# Side-chain swaps in a minibinder against a prophage MuSo1 regulator

A tyrosine on a β-strand marked the centre of the binding site, offering its ring to the binder's helices and its backbone to the binder's C-terminal strand. It belonged to the target, the Cro/CI family transcriptional regulator of prophage MuSo1 from an unclassified Marinomonas, possibly represented here by a single domain.

Target sequence: MTLDSNSRDIAMYARGDSMEPTIYSGDSLVIDKTMSSVTSDGGIYVINYDGELFVQRVQKQFHGTVEITSDNKNYGDIVIPSSDLNTLRIIGRVVWSGHPMI

Starting minibinder, 90 residues: QYNIDLMEELARTVLKFLAGVKSEDEIDEKLDEGIEELKKILEEKGVFSSEEELEEFLERERFIFRIIARFLLSNGISPEEYYKHFFIRQ

The two are predicted to dock like this:
Amino acid sequence: MTLDSNSRDIAMYARGDSMEPTIYSGDSLVIDKTMSSVTSDGGIYVINYDGELFVQRVQKQFHGTVEITSDNKNYGDIVIPSSDLNTLRIIGRVVWSGHPMI
Amino acid sequence: QYNIDLMEELARTVLKFLAGVKSEDEIDEKLDEGIEELKKILEEKGVFSSEEELEEFLERERFIFRIIARFLLSNGISPEEYYKHFFIRQ
Repeated sequence: MTLDSNSRDIAMYARGDSMEPTIYSGDSLVIDKTMSSVTSDGGIYVINYDGELFVQRVQKQFHGTVEITSDNKNYGDIVIPSSDLNTLRIIGRVVWSGHPMI
Repeated sequence: QYNIDLMEELARTVLKFLAGVKSEDEIDEKLDEGIEELKKILEEKGVFSSEEELEEFLERERFIFRIIARFLLSNGISPEEYYKHFFIRQ
């Protein structure tokens, strides 16, 4: 993964623990805004769900449903049927993460 | 396990230097100023055991904030507006 910065990328810092051990609180994230289509491969996305921003694993499922999953098994998953997809907007896909040692 | 409060302090510090950037030509200068201030803060706190570790961290932060600065400039978004989303809940 190149770390080349460009205007299509955004950067953020994660807060919380729902994606542990994949993402820890304080991790840096680079998001590619051109990657706003969910695939079946289970990538990590920044999403707007019901008006709030989250970083979660998002996967396209059968019959147009979308599953939002937390890598921390202490958290539950969300299944969004195709009829409710208007509550979900995909901002972009996380393409790089860095774990600061501080 | 990780000091999120420190990361917020560092982000606010660099944000102050990115305020008012009006062109791509200004980004690297303002970023250098912000990163130098981060270096002072981190040296005072004694966070890193070696200069090499500190410089690697600062290089990473410079890369991250350069992305943010370019995004703000390209979209006409103020640093304060973008700050609402600096720390995204997982």

All structures and outcomes described here were computed rather than measured. Each candidate was made from the best design so far, called the parent, and compared with it. Swaps always refer to binder residues.

(1) The swaps p.Phe63Val/p.Phe65Tyr/p.Phe87Gln were predicted to destabilize the complex. In the parent, Phe63 lay against target Leu3, Phe87 rested on target Tyr13, and Phe65 grazed the same tyrosine. The candidate could not be placed reliably on the target, so its contacts were unknown and the loss could not be traced to one swap.

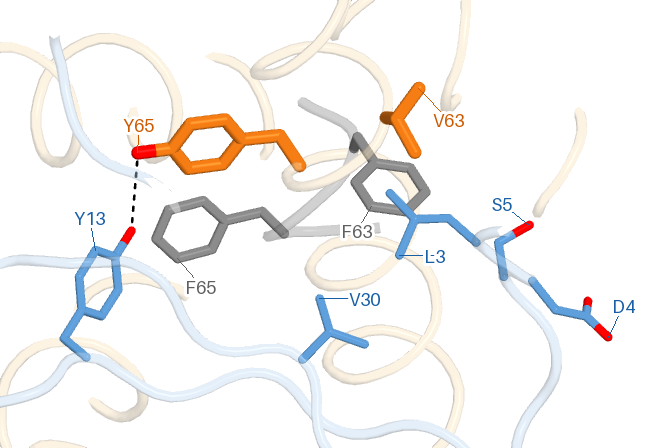
The swaps p.Phe63Val/p.Phe65Tyr near target Leu3, Tyr13 and Val30, with old side chains in gray, new ones in orange and target residues in blue. In every panel, a dashed line is a polar contact in that particular model; a bond that most other predictions lack is treated as absent in the text.

(2) For p.Glu61Gln/p.Phe86Leu, the prediction was a large gain in affinity. Gln61, in helix 3, kept the hydrogen bond that glutamate had made to target Tyr13. Leu86, in the loop before the binder's strand, kept the backbone hydrogen bond to that tyrosine and also packed against it. Leucine may have fitted beside the ring better than phenylalanine, although removal of the charge at 61 could also have helped. This candidate became the parent.

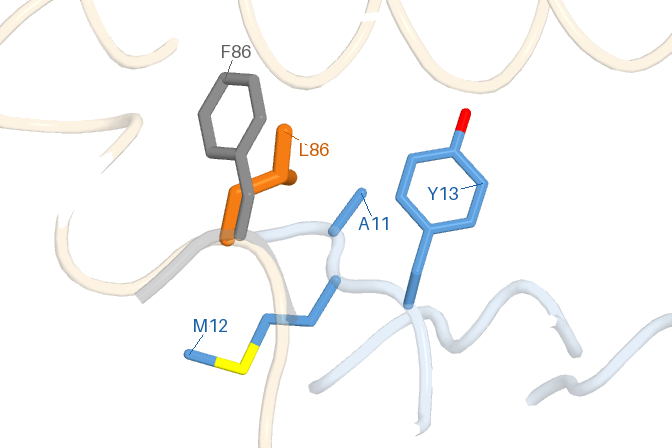
The swap p.Phe86Leu beside target Ala11, Met12 and Tyr13.

(3) The p.Gln1Asp/p.Met7Leu mutant was expected to bind more avidly than the parent. Position 1 made no lasting contact before or after the swap. In helix 1, Met7 had reached only target Tyr13, whereas Leu7 also met target Gly26 and Ile102, suggesting that its branched tip filled the space between them better. Both swaps were carried forward.

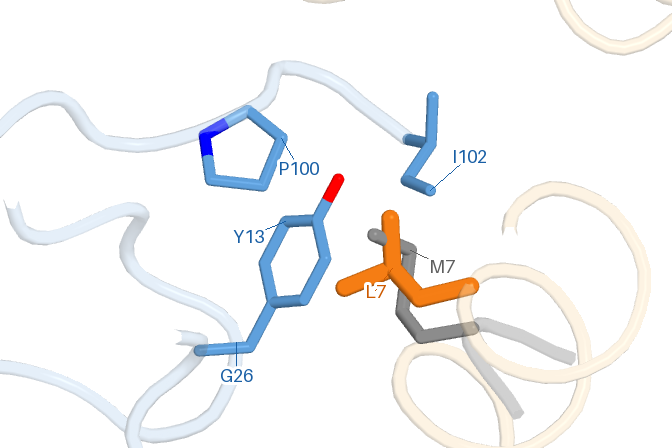
The swap p.Met7Leu among target Tyr13, Gly26 and Ile102.

(4) In silico, the affinity of p.Phe48Leu/p.Gln61Leu/p.Tyr82Leu declined sharply. Loop residue 48 kept target Ile102 but lost target Met101. Leucine could replace neither the hydrogen bond from Gln61 to target Tyr13 nor that from Tyr82, in helix 4, to the backbone of target Ala11. Losing these polar links was a plausible cause, and the parent was retained.

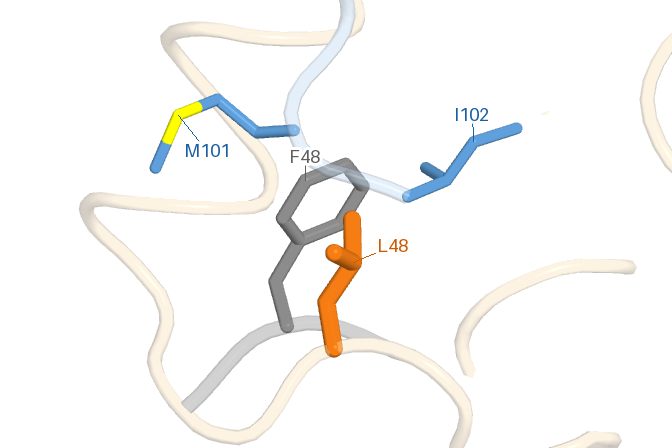
The swap p.Phe48Leu near target Met101 and Ile102.

(5) The binder was altered by p.Arg66Lys/p.Phe87Tyr, and its predicted grip loosened greatly. Position 66 stayed clear of the target. Tyr87 kept the contact with target Tyr13 and added target Arg15, but binder Leu7 and Phe65 both lost their packing against Tyr13. The added hydroxyl may have disturbed the cluster around that ring, which new contacts from binder Tyr2 apparently did not offset.

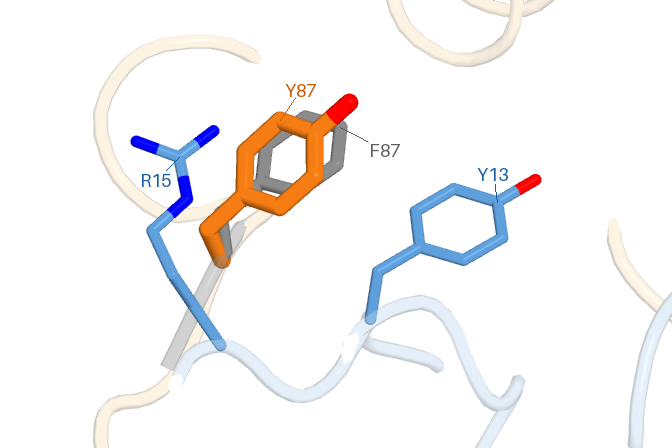
The swap p.Phe87Tyr beside target Tyr13 and Arg15.

(6) The swaps p.Phe63Leu/p.Ile68Leu/p.Gln90Ile strongly destabilized the modelled complex. In the parent, Phe63 met target Val30 and Trp96, Ile68 met target Ala11, and the terminal Gln90 hydrogen-bonded to the backbone of target Gly16, Met19 and Ile23. An isoleucine side chain cannot make such bonds. That explanation remained tentative, because no dependable binding arrangement emerged for the candidate.

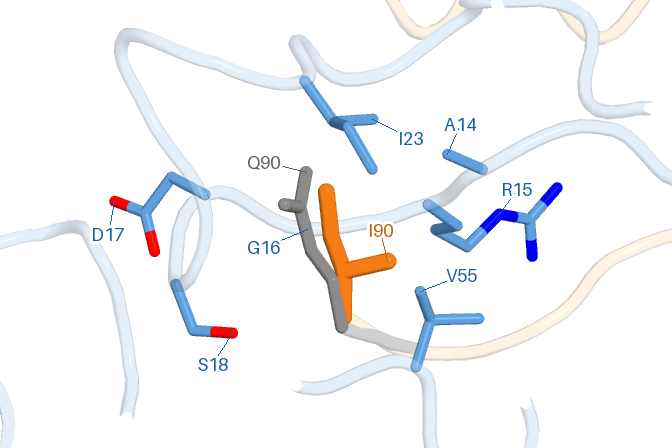
The swap p.Gln90Ile near target Gly16, Asp17, Ser18 and Ile23.

(7) The computed result for p.Arg70His/p.Ser74Thr pointed to a large loss in affinity. In helix 3, Arg70 had hydrogen-bonded to the backbone of target Ser5, while the shorter His70 lay against target Leu3 instead. Position 74 remained marginal. Binder Leu7 also lost target Tyr13 and Gly26, and binder Glu8 lost its salt bridge to target Arg15, so the binder may have shifted as a whole.

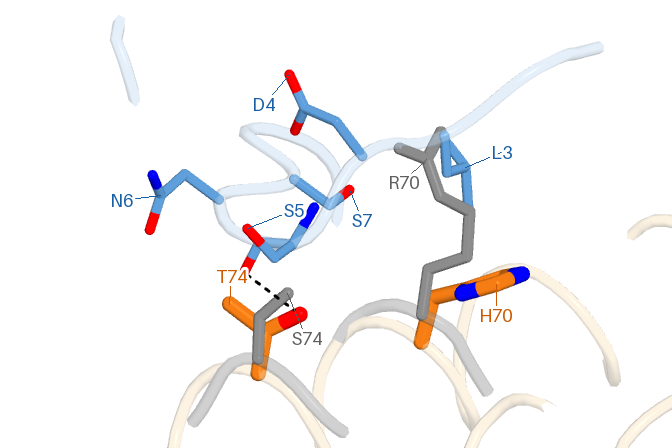
The swaps p.Arg70His/p.Ser74Thr alongside target Leu3, Ser5 and Ser7.

(8) The p.Asn3Lys/p.Val47Ile/p.Arg60Gln mutant was predicted to bind more avidly than the parent. Positions 3 and 47 both stayed against target Ile102. Gln60 kept target Trp96 but gave up arginine's hydrogen bond to the backbone of target His99. Further along helix 3, Phe63 gained target Met1 and Ile67 gained target Ala11. The helix may have seated better, though the swapped residues' own contacts did not explain the gain. This candidate became the parent.

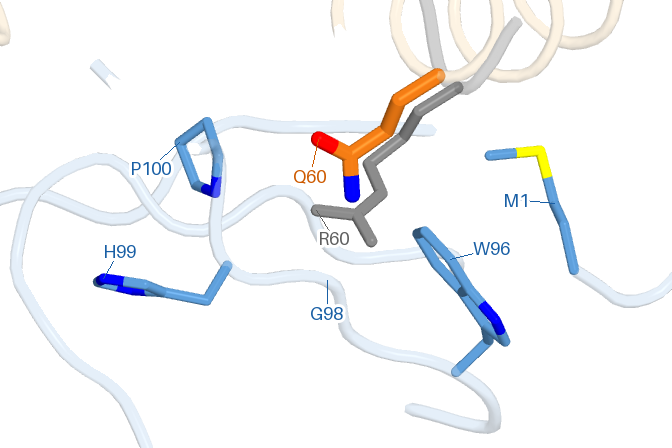
The swap p.Arg60Gln near target Trp96, Gly98 and His99.

(9) In silico, the affinity of p.Glu59Ala/p.Ile88Val was on par with that of the parent. Glu59 had only brushed target Met1, and alanine made no lasting contact. In the binder's strand, Val88 lost target Val46 but kept target Met12, Leu53, Phe54 and Val55, along with the backbone pairing to target Tyr13 and Arg15. This hydrophobic pocket appeared to tolerate a smaller β-branched residue. The parent was kept.

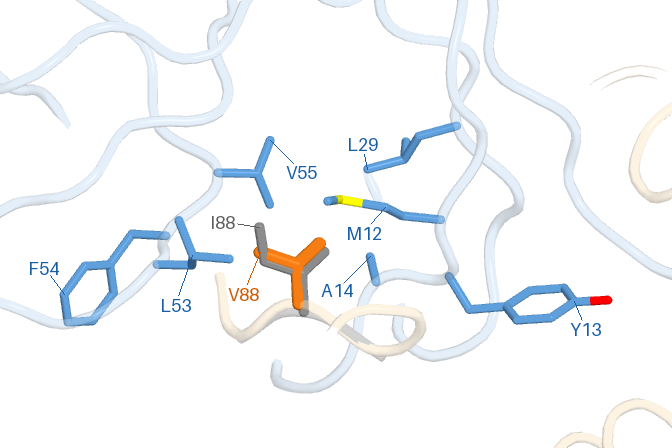
The swap p.Ile88Val among target Met12, Leu53, Phe54 and Val55.

(10) With p.Glu8Gln/p.Leu86Val, the binder's modelled grip loosened. Position 8 only skimmed target Arg15 in either form, and Val86 kept both the backbone bond and the packing with target Tyr13. The losses lay elsewhere, as binder Phe65, Ile67 and Ile88 parted from target Tyr13, Ala11 and Val46, respectively. Branching close to the backbone at 86 may have displaced these neighbours.

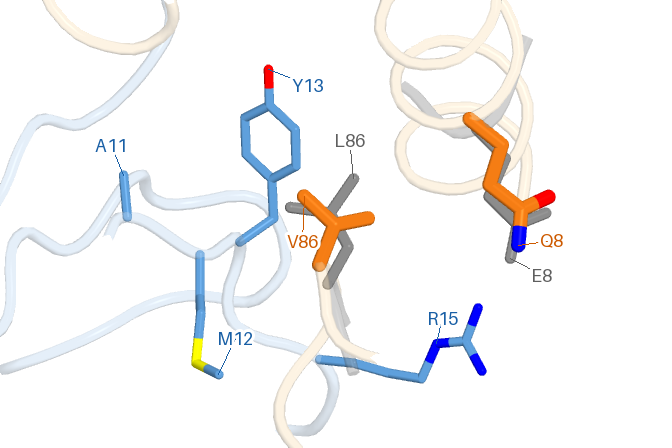
The swaps p.Glu8Gln/p.Leu86Val near target Ala11, Tyr13 and Arg15.

(11) The swaps p.Phe48Ile/p.Glu56Lys/p.Phe65Tyr left the predicted stability of the complex about unchanged. Ile48 still reached target Ile102, and the charge reversal at 56 lay outside the contact surface. Tyr65 kept its packing with target Tyr13 and added a hydrogen bond to it, while binder Phe63 lost target Met1. The new bond brought no evident net benefit, and the swaps were not kept.

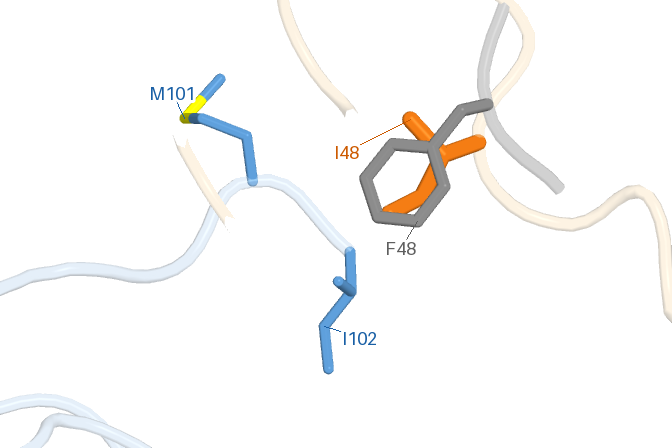
The swap p.Phe48Ile beside target Met101 and Ile102.

(12) For p.Leu7Val/p.Leu86Ile, the prediction was a loss in affinity. The shorter Val7 kept target Tyr13 but no longer reached target Gly26 or Ile102. Ile86 preserved leucine's contacts with Tyr13, yet binder Phe65 lost that ring, and binder Ile64 and Ile67 lost target Ala11. The resemblance to candidate 10 suggested a cost of β-branching at 86, possibly compounded by the reduced reach at 7.

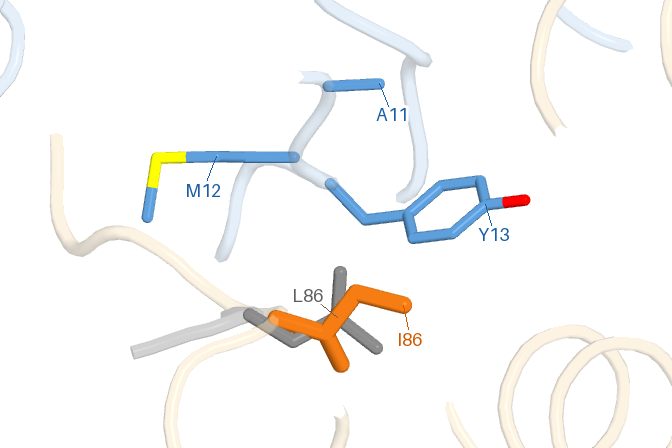
The swap p.Leu86Ile beside target Ala11, Met12 and Tyr13.

(13) The p.Leu7Gly/p.Phe87Leu mutant was expected to bind less avidly than the parent. Gly7 lost target Ile102 and scarcely met target Tyr13 and Gly26, while Leu87 only grazed the tyrosine on which phenylalanine had rested. Binder Leu10 and Val14 moved against Tyr13, but binder Lys3, Leu6 and Phe57 lost Ile102. Glycine removes a side chain and favours helices poorly, so helix 1 may have settled differently.

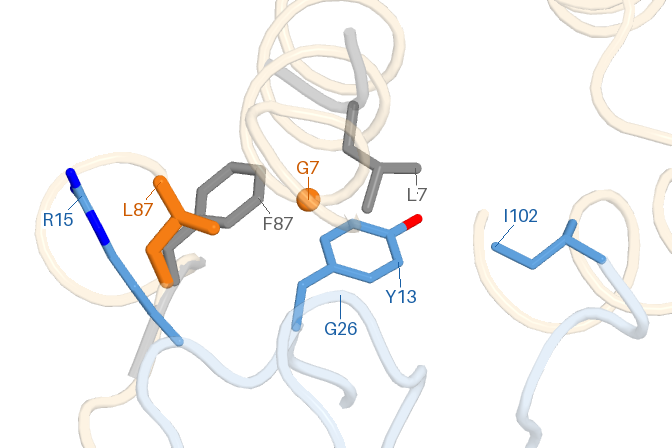
The swaps p.Leu7Gly/p.Phe87Leu near target Tyr13, Arg15, Gly26 and Ile102.

(14) The computed affinity of p.Phe48Trp/p.Phe57Arg/p.Phe71Val roughly matched that of the parent. Trp48 lost contact with target Ile102, Arg57 exchanged target Pro100 and Ile102 for Met101, and Val71 retained only a faint contact with target Ile10 and its neighbours. Binder Leu7, Leu10 and Leu38 also gathered around Met101, so the target's C-terminal tail may have compensated by repacking. The parent was retained.

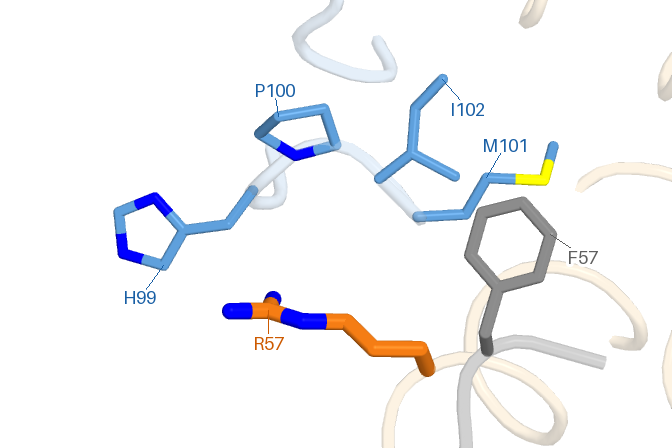
The swap p.Phe57Arg alongside target Pro100, Met101 and Ile102.

(15) The binder was altered by p.Phe87Met/p.Gln90Tyr, and its predicted grip became much looser. Met87 still lay against target Tyr13. Tyr90 kept the backbone pairing with target Arg15 and rested on target Ser18, but the hydrogen bonds to target Gly16, Met19 and Ile23 disappeared. The bulky ring probably could not enter the loop that had held the glutamine amide.

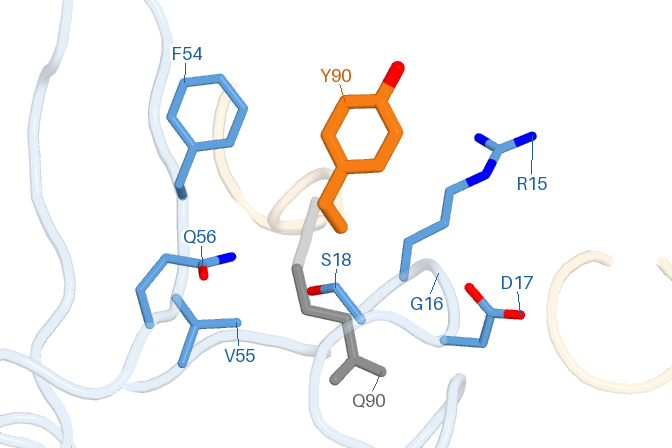
The swap p.Gln90Tyr near target Arg15, Gly16, Ser18 and Phe54.

(16) The swaps p.Phe57Ile/p.Glu59Asn/p.Leu86Phe were predicted to destabilize the complex severely. Ile57 exchanged target Pro100 for Met101, and Asn59 lost a faint contact with target Met1. Phe86 kept the contacts with target Tyr13, but binder Phe48, Phe63 and Ile64 lost target Ile102, Met1 and Ala11, respectively. The result mirrored candidate 2 and supported leucine at 86, although neither candidate isolated that swap.

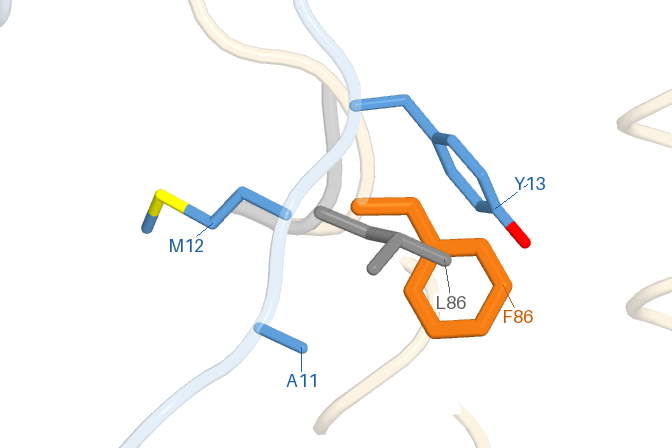
The swap p.Leu86Phe beside target Ala11, Met12 and Tyr13.

(17) The modelling of p.Phe63Leu/p.Ile88Met indicated a probable loss in affinity. Phe63 had spanned target Met1, Thr2, Val30 and Trp96, whereas Leu63 merely brushed target Leu3. Met88 kept all of isoleucine's pocket contacts and its backbone pairing. The missing ring at 63 was therefore the more visible cause, though the flexibility of methionine could also have carried a cost.

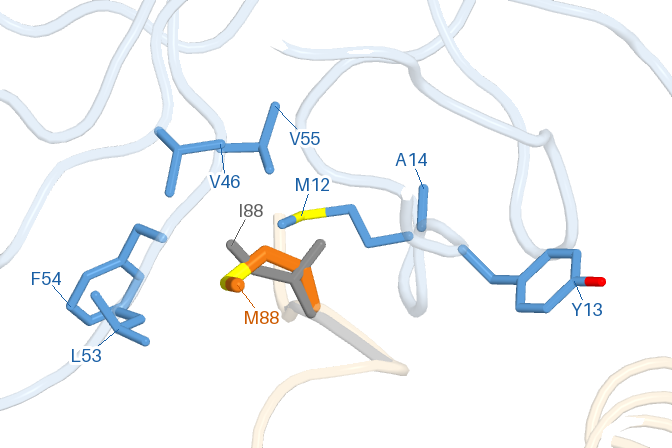
The swap p.Ile88Met among target Met12, Val46, Leu53 and Val55.

(18) The p.Phe63Tyr/p.Gln90Asn mutant was expected to bind less avidly than the parent. Tyr63 kept target Val30 and Trp96 but lost target Met1 and Thr2. Asn90 preserved the hydrogen bonds to target Gly16, Met19 and Ile23 and added backbone pairing with target Asp17 and Ser18. Keeping an amide may explain why the loss was smaller than in the candidates with isoleucine or tyrosine at 90. Either swap could have caused the remaining deficit.

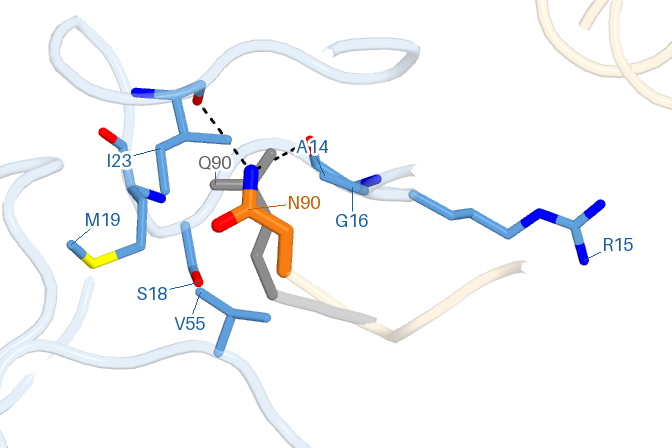
The swap p.Gln90Asn near target Gly16, Ser18, Met19 and Ile23.

The best design overall was candidate 8, which was predicted to bind far better than the starting minibinder and had a confidently modelled interface. It carried p.Gln1Asp/p.Asn3Lys/p.Met7Leu/p.Val47Ile/p.Arg60Gln/p.Glu61Gln/p.Phe86Leu, accumulated from candidates 2, 3 and 8. In its model, binder Asp1 also hydrogen-bonded to target Ser25.

Final sequence: DYKIDLLEELARTVLKFLAGVKSEDEIDEKLDEGIEELKKILEEKGIFSSEEELEEFLEQQRFIFRIIARFLLSNGISPEEYYKHLFIRQ

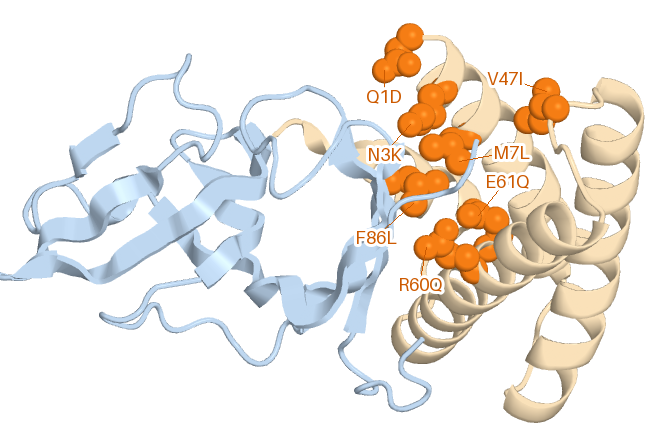
The whole final complex, with the target in pale blue, the binder in pale orange and side chains that differ from the start as orange spheres.

Because every candidate combined swaps, the preferences at individual positions remained inferences. The predictions favoured a binder that paired its backbone with target Tyr13 and Arg15 and enclosed the tyrosine ring with Leu7, Phe65, Leu86 and Phe87, with Gln61 supplying a hydrogen bond. Leucine was preferred at both 7 and 86. Along the binder's strand, they favoured isoleucine or valine at 88 for the hydrophobic pocket, and glutamine at 90 for the backbone of the target loop from Gly16 to Ile23. Binder Arg89, salt-bridged to target Glu52, was never varied. In helix 3, they favoured phenylalanine at 63 against target Val30 and Trp96, followed by the aliphatic Ile64, Ile67 and Ile68 over target Ala11. Mostly hydrophobic residues surrounded target Ile102, although some replacements at binder positions 48 and 57 were tolerated.

The predictions argued against shortening binder residue 7, placing an aromatic or β-branched residue at 86, replacing Phe63 or Phe87, and above all removing the amide at 90. Candidates that gave up the hydrogen bonds of Gln61 and Tyr82, or that of Arg70, were also predicted to bind far more weakly.